# Variants of a minibinder against an HTH merR-type domain

The target was an HTH merR-type domain-containing protein from Bacillota.

Target sequence: MGLSISGAVKKTDIPATTIRYYDKKGLLPFVRHDENGHRDFTKHDITMLQLISCLKNTGMELSHIRDFVQMCQDGDTTLEERLALFEHQKTVIEDRIKQDQKYLQTVEHKINYYKAACAAGTEDAVSNEDCE

Starting binder sequence: GPNLEGLSPAERRHDLDDAEQDILIDELFDLLHRGSGMSEPEASTMFRRLAQAMTDGAAAADAFLRRHMPISDDDRRQAMRIIRRQLILEKRRQ

Predicted structure:
């Protein structure tokens, strides 16, 4: 006794269009269809759907998510490989944070520059070195 | 045996709508991917954002396409026909 796609939407807050898209891309091979052809989401399917959405939101490519789902279906022999996948994803996210921090520094520098220009009423009053 | 009365009228409608929605989603993604020239990872990200905008209705979806998708007006109009049909089918399920 599982949930329909509408029930999965209510449980996960993932749009139905996104759930259908994930299924089309082969990310939900574990979801059965009932005798009427409707998707039937078990409790475990909902948990996996939420995890898949999280991985996609953190930037993992569809092919890597598909590989992860296959590894889960293959059982305990893939546990070390699954750990390595998440260790790699962590570094991807950390690198994005580092890059965004660099962009933030540039924006902060320009904020200081324009604060000085606004206080003076002109950019010409701010030094040739930009406000450092 | 006991499945002689397995489907209500609403359940039969769900079967037809579900299959059509799956086809529409495939058509919509393919249209936007080809029409935008984006790589598949970029198109996938944009499609999920579009799906979120669609939960706010057709006007929100159209605004998203105009603002974020580098597609022709013809492709945008075709995408909106698909999106409107998808939204109608989704409303029937609720």
């Amino acid at each position: 006794m599982g949930l329909s796609i509408s029930g999965a939407v209510k449980k996960t807050d993932i749009p139905a269009t996104t759930i259908r898209y994930y299924d089309k891309k082969g990310l939900l091979p574990f979801v059965r269809h009932d005798e009427n052809g409707h998707r039937d989401f078990t409790k475990h399917d909902i948990t996996m759907l939420q995890l898949i959405s999280c991985l996609k939101n953190t930037g993992m490519e569809l092919s890597h998510i598909r590989d992860f789902v296959q590894m889960c279906q293959d059982g305990d022999t893939t546990l070390e490989e699954r750990l390595a996948l998440f260790e790699h994803q962590k570094t991807v996210i950390e690198d994005r944070i580092k890059q965004d921090q660099k962009y933030l520094q540039t924006v902060e520098h320009k904020i200081n520059y324009y604060k000085a220009a606004c206080a003076a009423g002109t950019e010409d009053a701010v030094s040739n070195e930009d406000c450092e | 045996g006991p499945n002689l009365e397995g489907l209500s009228p609403a359940e039969r409608r769900h079967d037809l709508d579900d299959a059509e929605q799956d086809i529409l989603i495939d058509e919509l993604f393919d249209l936007l991917h080809r029409g935008s020239g984006m790589s598949e990872p970029e198109a996938s990200t944009m499609f999920r954002r579009l799906a979120q905008a669609m939960t706010d209705g057709a006007a929100a979806a159209d605004a998203f396409l105009r603002r974020h998708m580098p597609i022709s007006d013809d492709d945008r109009r075709q995408a909106m026909r698909i999106i409107r049909r998808q939204l109608i089918l989704e409303k029937r399920r609720q």

Nothing here was measured; every structure and every effect on binding was predicted.

## Variant 1: p.Phe47Thr

The starting design served as the template. Its Phe47, in helix 2, rested against target Thr17 and Tyr21. In the prediction, p.Phe47Thr appeared highly detrimental to binding, and it was dropped. The variant could not be placed on the target with confidence. Threonine was probably too small and polar to cover the surface that the phenyl ring had covered.

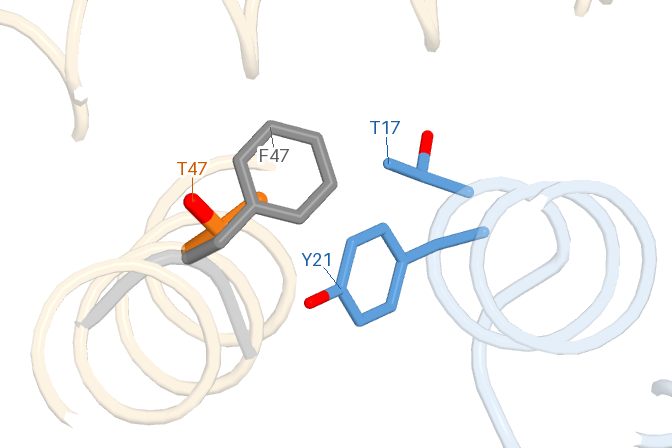
Binder p.Phe47Thr, overlaid on the template's pose, with the old side chain gray, the new one orange, and target Thr17 and Tyr21 blue. Dashes in these pictures mark polar contacts in a single prediction; a bond that most other predictions lack is treated as absent in the text.

## Variant 2: p.Asp18Tyr/p.Glu90Ala

Binder Asp18, in helix 1, formed salt bridges with target Arg20 and Arg39 and a backbone hydrogen bond to Arg20. Binder Glu90, in helix 4, only grazed target Ala16. As I read the prediction, the pair was a large loss for binding, and the template stayed. No reliable pose emerged. A bulky neutral ring in place of an acid beside arginines seemed the likelier cause, but the edits were not tested separately.

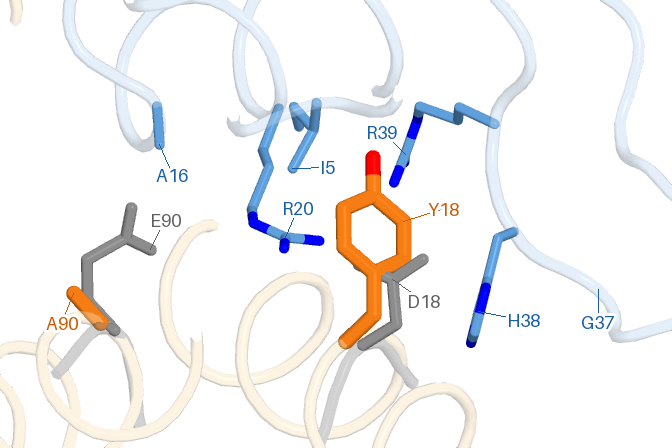
Binder p.Asp18Tyr/p.Glu90Ala, overlaid on the template's pose, with target Ala16, Arg20, His38 and Arg39.

## Variant 3: p.Phe47Asn

This edit put a small amide where the binder's Phe47 ring met target Thr17 and Tyr21. Of the two designs, the better predicted binder was by far the template, which was retained. The variant's position on the target was unresolved. As with threonine, the result suggested that a small polar group could not replace the aromatic packing.

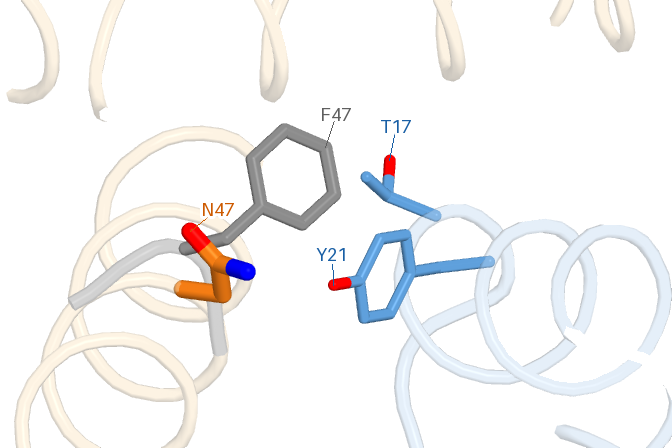
Binder p.Phe47Asn with target Thr17 and Tyr21.

## Variant 4: p.Gln21Leu

Binder Gln21, in helix 1, lay against target Arg20 and hydrogen-bonded to it. My annotation for p.Gln21Leu was that the design was predicted to bind about as before, and the edit was not kept. Leucine preserved the packing without the hydrogen bond, which therefore seemed dispensable. Elsewhere, binder Arg48 came close to the like charge of target Lys56.

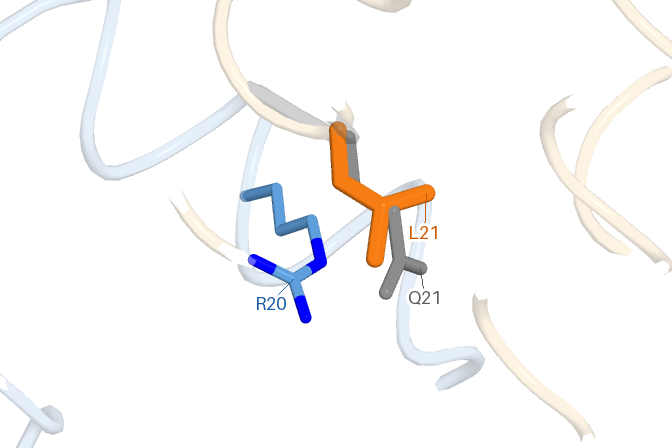
Binder p.Gln21Leu with target Arg20.

## Variant 5: p.Asp18Gln/p.Asp22His

Binder Asp18 and Asp22, a turn apart on helix 1, each formed salt bridges with target Arg20 and Arg39. According to the model, the double edit likely diminished binding severely, and it was discarded. There was no trustworthy pose to inspect. Removing both acids probably left the arginines without charge partners, although each edit's share remained unknown.

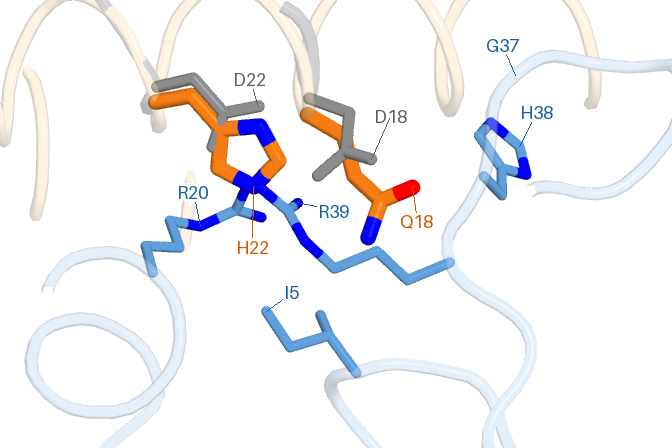
Binder p.Asp18Gln/p.Asp22His, overlaid on the template's pose, with target Arg20, His38 and Arg39.

## Variant 6: p.Ser44Asp

Binder Ser44, in helix 2, hydrogen-bonded to target Tyr21. The edit p.Ser44Asp appeared highly beneficial to predicted binding, and this variant became the template. Aspartate kept the hydrogen bond, added a salt bridge to target Lys25 and packed against target Leu62. Binder Ala51 also settled onto target Thr18. The carboxylate probably suited the site because it could accept a bond from the tyrosine while pairing with the lysine's charge, which neutral serine could not do.

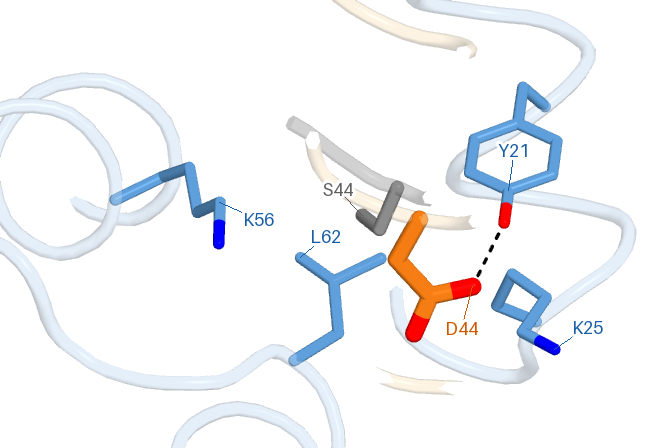
Binder p.Ser44Asp with target Tyr21, Lys25, Lys56 and Leu62.

## Variant 7: p.Asp26Gln

Binder Asp26, in helix 1, leaned on target Lys24 and formed a salt bridge with it. The way I saw it, p.Asp26Gln was a predicted loss for binding, so the template stood. Glutamine only brushed the lysine, and binder Arg48 lost its packing against target Tyr22. Either change could have contributed, so the cost could not be assigned to charge alone.

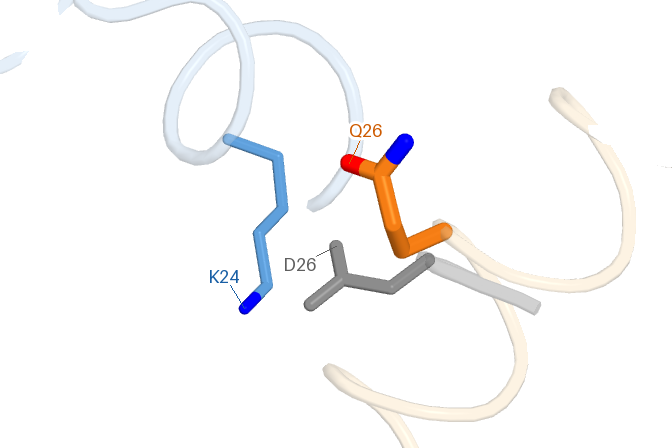
Binder p.Asp26Gln with target Lys24.

## Variant 8: p.Asp15Gly

In the template, binder Asp15 of helix 1 made only glancing contact with the target loop of Asp15's neighbours Asn36, Gly37 and His38. Between the template and the p.Asp15Gly variant, neither was predicted to be the better binder, and the edit was set aside. Glycine kept a faint contact with target His38. The acidic side chain had apparently contributed little.

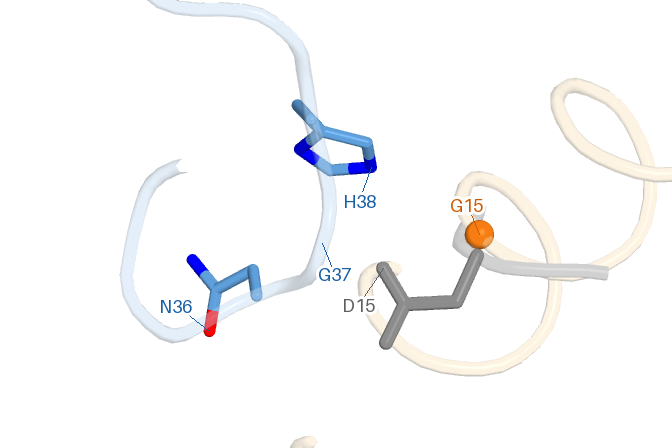
Binder p.Asp15Gly with target Asn36, Gly37 and His38.

## Variant 9: p.Asp15Val

The same binder aspartate, loosely touching that target loop, was changed to valine. I annotated p.Asp15Val as making the design bind better in the model, and it joined p.Ser44Asp in the template. Valine packed against target Asn36, while binder Asp18 gained a hydrogen bond to target His38. Since removing the acid with glycine had made little difference, the gain probably came from a branched nonpolar side chain fitting against the loop.

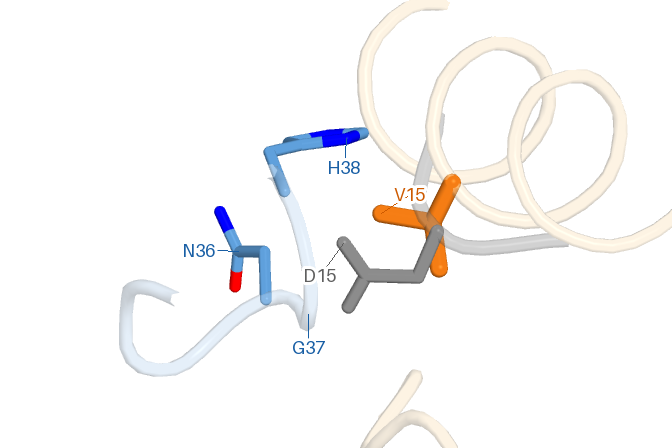
Binder p.Asp15Val with target Asn36, Gly37 and His38.

## Variant 10: p.Asp18Lys/p.Asp44Glu

Binder Asp18 now held target Arg20 through a salt bridge and a backbone hydrogen bond, and target His38 through packing and a hydrogen bond. Binder Asp44 engaged target Tyr21, Lys25 and Leu62. From what the model said, the pair likely weakened binding greatly, and neither edit was kept. The complex had no dependable geometry. Lysine may have repelled the arginine, or the longer glutamate may have overshot its partners; this variant could not distinguish the two.

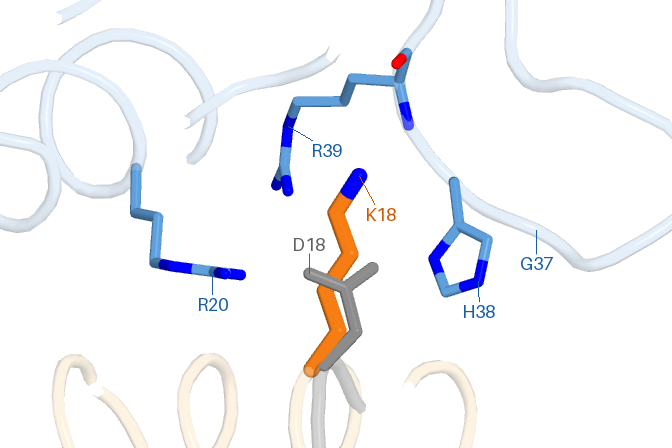
Binder p.Asp18Lys, overlaid on the template's pose, with target Arg20, Gly37, His38 and Arg39.

## Variant 11: p.Val15Ile/p.Asp18Asn

Binder Val15 sat against target Asn36, and binder Asp18 engaged target Arg20 and His38. Together, the edits appeared inconsequential for predicted binding and were not carried forward. Isoleucine kept valine's contact. Asparagine gave up the salt bridge and the hydrogen bond to His38, but still packed against that histidine and kept the backbone bond to Arg20. It added hydrogen bonds to Arg20 and the backbone of target Gly37. Charge at binder position 18 thus seemed replaceable by a polar group of similar size, at least alongside Ile15.

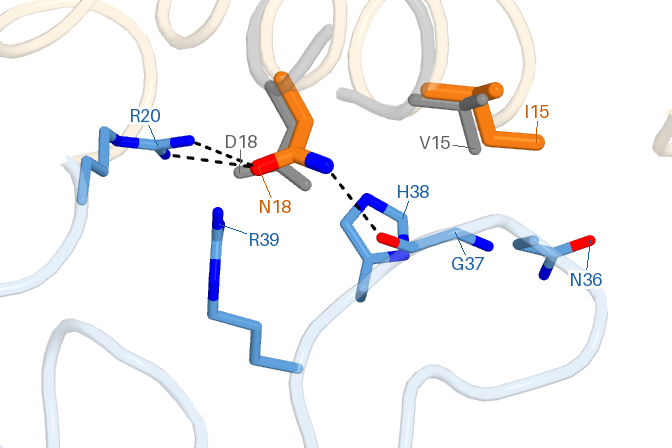
Binder p.Val15Ile/p.Asp18Asn with target Arg20, Asn36, Gly37 and His38.

## Variant 12: p.Met54His

Binder Met54, in helix 2, packed against target Thr17. My note on p.Met54His was that it made predicted binding far worse, and methionine stayed. Histidine hardly reached the threonine, and binder Asp18 exchanged its hydrogen bond to target His38 for a salt bridge with target Arg39. A rigid polar ring probably could not fit around the threonine's methyl group as flexible methionine had.

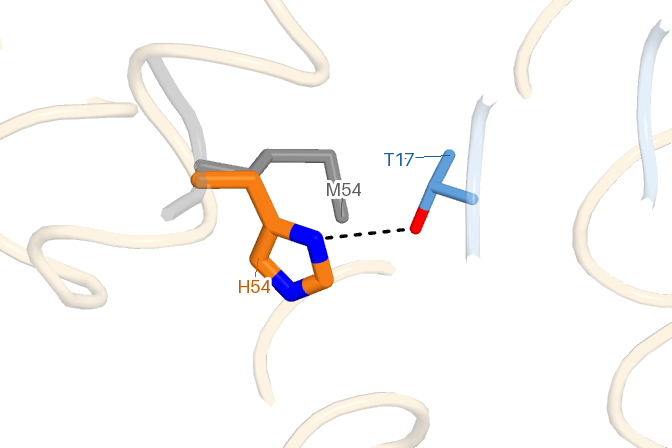
Binder p.Met54His with target Thr17.

## Variant 13: p.Ile25Val/p.Arg93Met

Binder Ile25, in helix 1, nestled among target Thr17, Arg20 and Tyr21. Binder Arg93, in helix 4, held a positive charge close to that same arginine. By the model's account, the pair likely enhanced binding, and both edits entered the template. Valine kept isoleucine's packing partners, while methionine only skimmed target Ser6 and Arg20. Relief of charge repulsion was a plausible reason, but a better fit of the smaller valine could not be excluded.

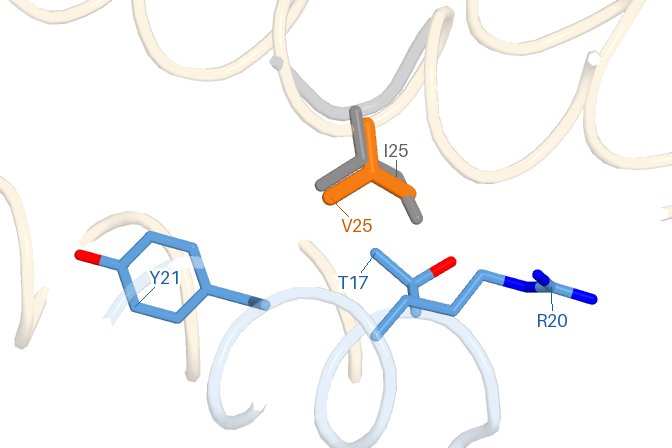
Binder p.Ile25Val with target Thr17, Arg20 and Tyr21.

## Variant 14: p.Asp26Gly

Binder Asp26 still made its packing contact and salt bridge with target Lys24. I marked p.Asp26Gly as leaving predicted binding about the same, and the template kept aspartate. Glycine scarcely contacted the lysine, so the salt bridge seemed optional in this template. The earlier cost of glutamine may have reflected its larger size or the different template; the contacts did not settle this.

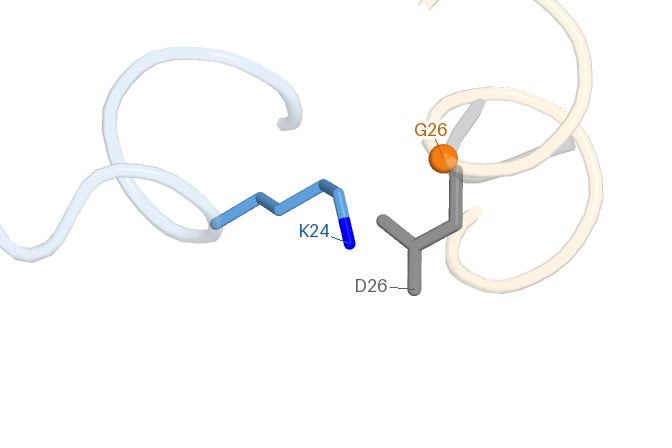
Binder p.Asp26Gly with target Lys24.

## Variant 15: p.Phe29Ile

Binder Phe29, in helix 1, lay across target Tyr21 and Lys25. Going by the model, p.Phe29Ile likely had no real effect on binding, and it was not adopted. Isoleucine packed against target Tyr21 and Lys24, while binder Val25 lost its packing with target Thr17 and Tyr21. The position seemed to accept a nonpolar side chain without a ring, though it was unclear why the neighbouring losses cost so little.

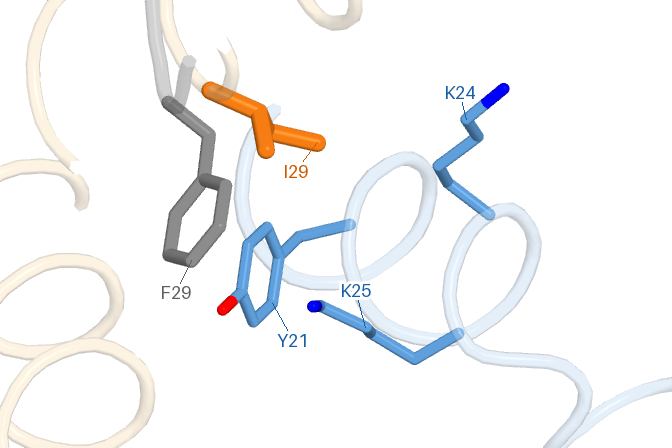
Binder p.Phe29Ile with target Tyr21, Lys24 and Lys25.

## Variant 16: p.Glu40Asp

Binder Glu40, in helix 2, formed a salt bridge with target Lys25. Shortening it to aspartate appeared inconsequential for computed binding, and the template was unchanged. The shorter acid made no lasting contact with the target. Binder Asp44 also paired with that lysine, which may have made the bridge from position 40 redundant.

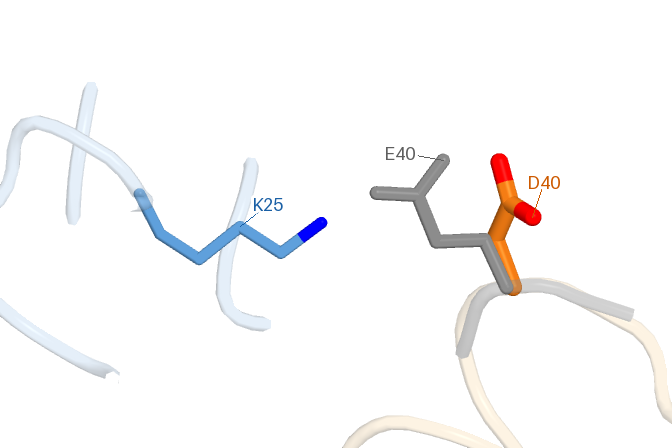
Binder p.Glu40Asp with target Lys25.

## Variant 17: p.Leu7Pro

Leu7, in a binder loop, had only marginal contact with target Asn36 in this template. To my eye, p.Leu7Pro was a non-event for predicted binding, and leucine remained. Proline had no consistent target partner. The position was probably too peripheral to matter much, and loops generally accommodate proline more readily than helices do.

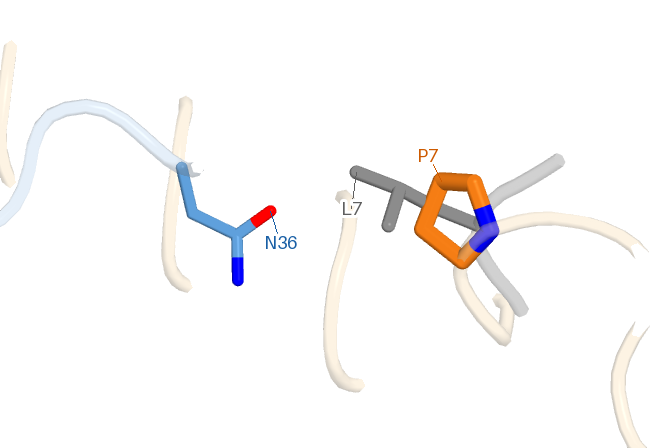
Binder p.Leu7Pro with target Asn36.

## Variant 18: p.Thr45Gln/p.Phe47Tyr

In binder helix 2, Thr45 lightly touched target Lys56, and Phe47 covered target Thr17 and Tyr21. Of the template and this variant, the template was predicted to bind better, and it was kept. Glutamine stayed at the fringe of the lysine, and tyrosine retained the ring's partners. Binder Asp22 gained packing against target Lys24, but binder Ala51 lost its packing against target Thr17. The added hydroxyl may have disturbed a close fit, although neither edit was isolated.

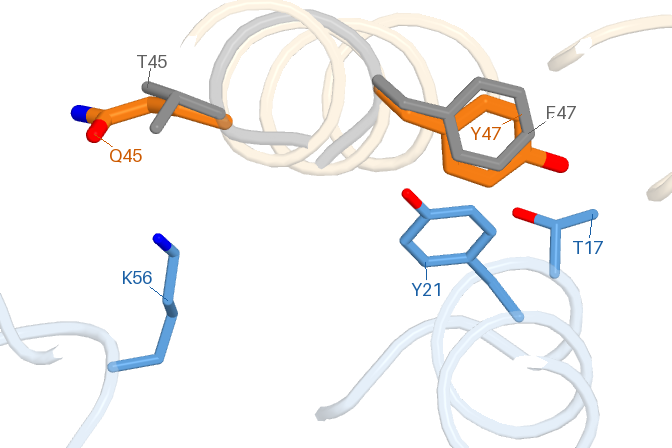
Binder p.Thr45Gln/p.Phe47Tyr with target Thr17, Tyr21 and Lys56.

## Resulting design: p.Asp15Val/p.Ile25Val/p.Ser44Asp/p.Arg93Met

Variant 13 was the best overall. It was predicted to bind far better than the starting design, and its interface was modelled with confidence.

Final binder sequence: GPNLEGLSPAERRHVLDDAEQDILVDELFDLLHRGSGMSEPEADTMFRRLAQAMTDGAAAADAFLRRHMPISDDDRRQAMRIIRRQLILEKRMQ

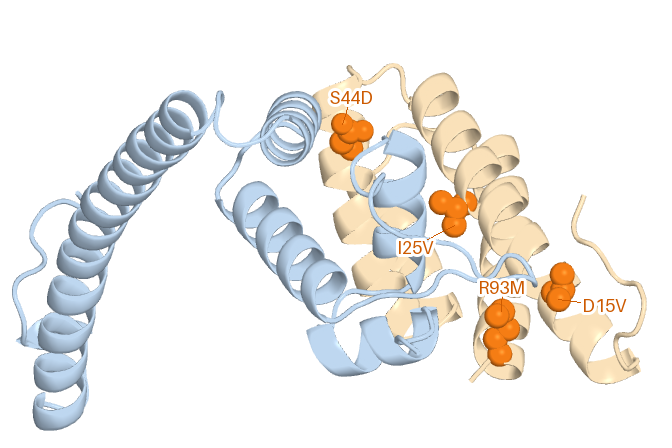
The whole final complex, with the target pale blue, the binder pale orange and the side chains that differ from the start as orange spheres.

The predictions favored a nonpolar core over target Thr17 and Tyr21, built from binder Phe47 and Met54, a branched aliphatic residue at 25, and phenylalanine or isoleucine at 29. Around it, they favored acids facing the target's basic residues, most clearly binder Asp44 between target Tyr21 and Lys25. Binder Asp18 and Asp22 met the patch formed by target Arg20 and Arg39, with asparagine tolerated at 18 in one paired edit. Target Asn36 was best served by valine or isoleucine at binder position 15. Binder Arg48 contacted target Tyr22, Lys56 and Asn57, but was never varied.

Binder positions 7, 21 and 40 tolerated the replacements tried, and 26 tolerated glycine, though glutamine fared worse in an earlier template. The predictions argued against small polar residues at 47 and histidine at 54. On the weaker evidence of paired edits, they also favored avoiding tyrosine at 47, a bulky residue at 18, loss of both acids at 18 and 22, and positive charge near target Arg20.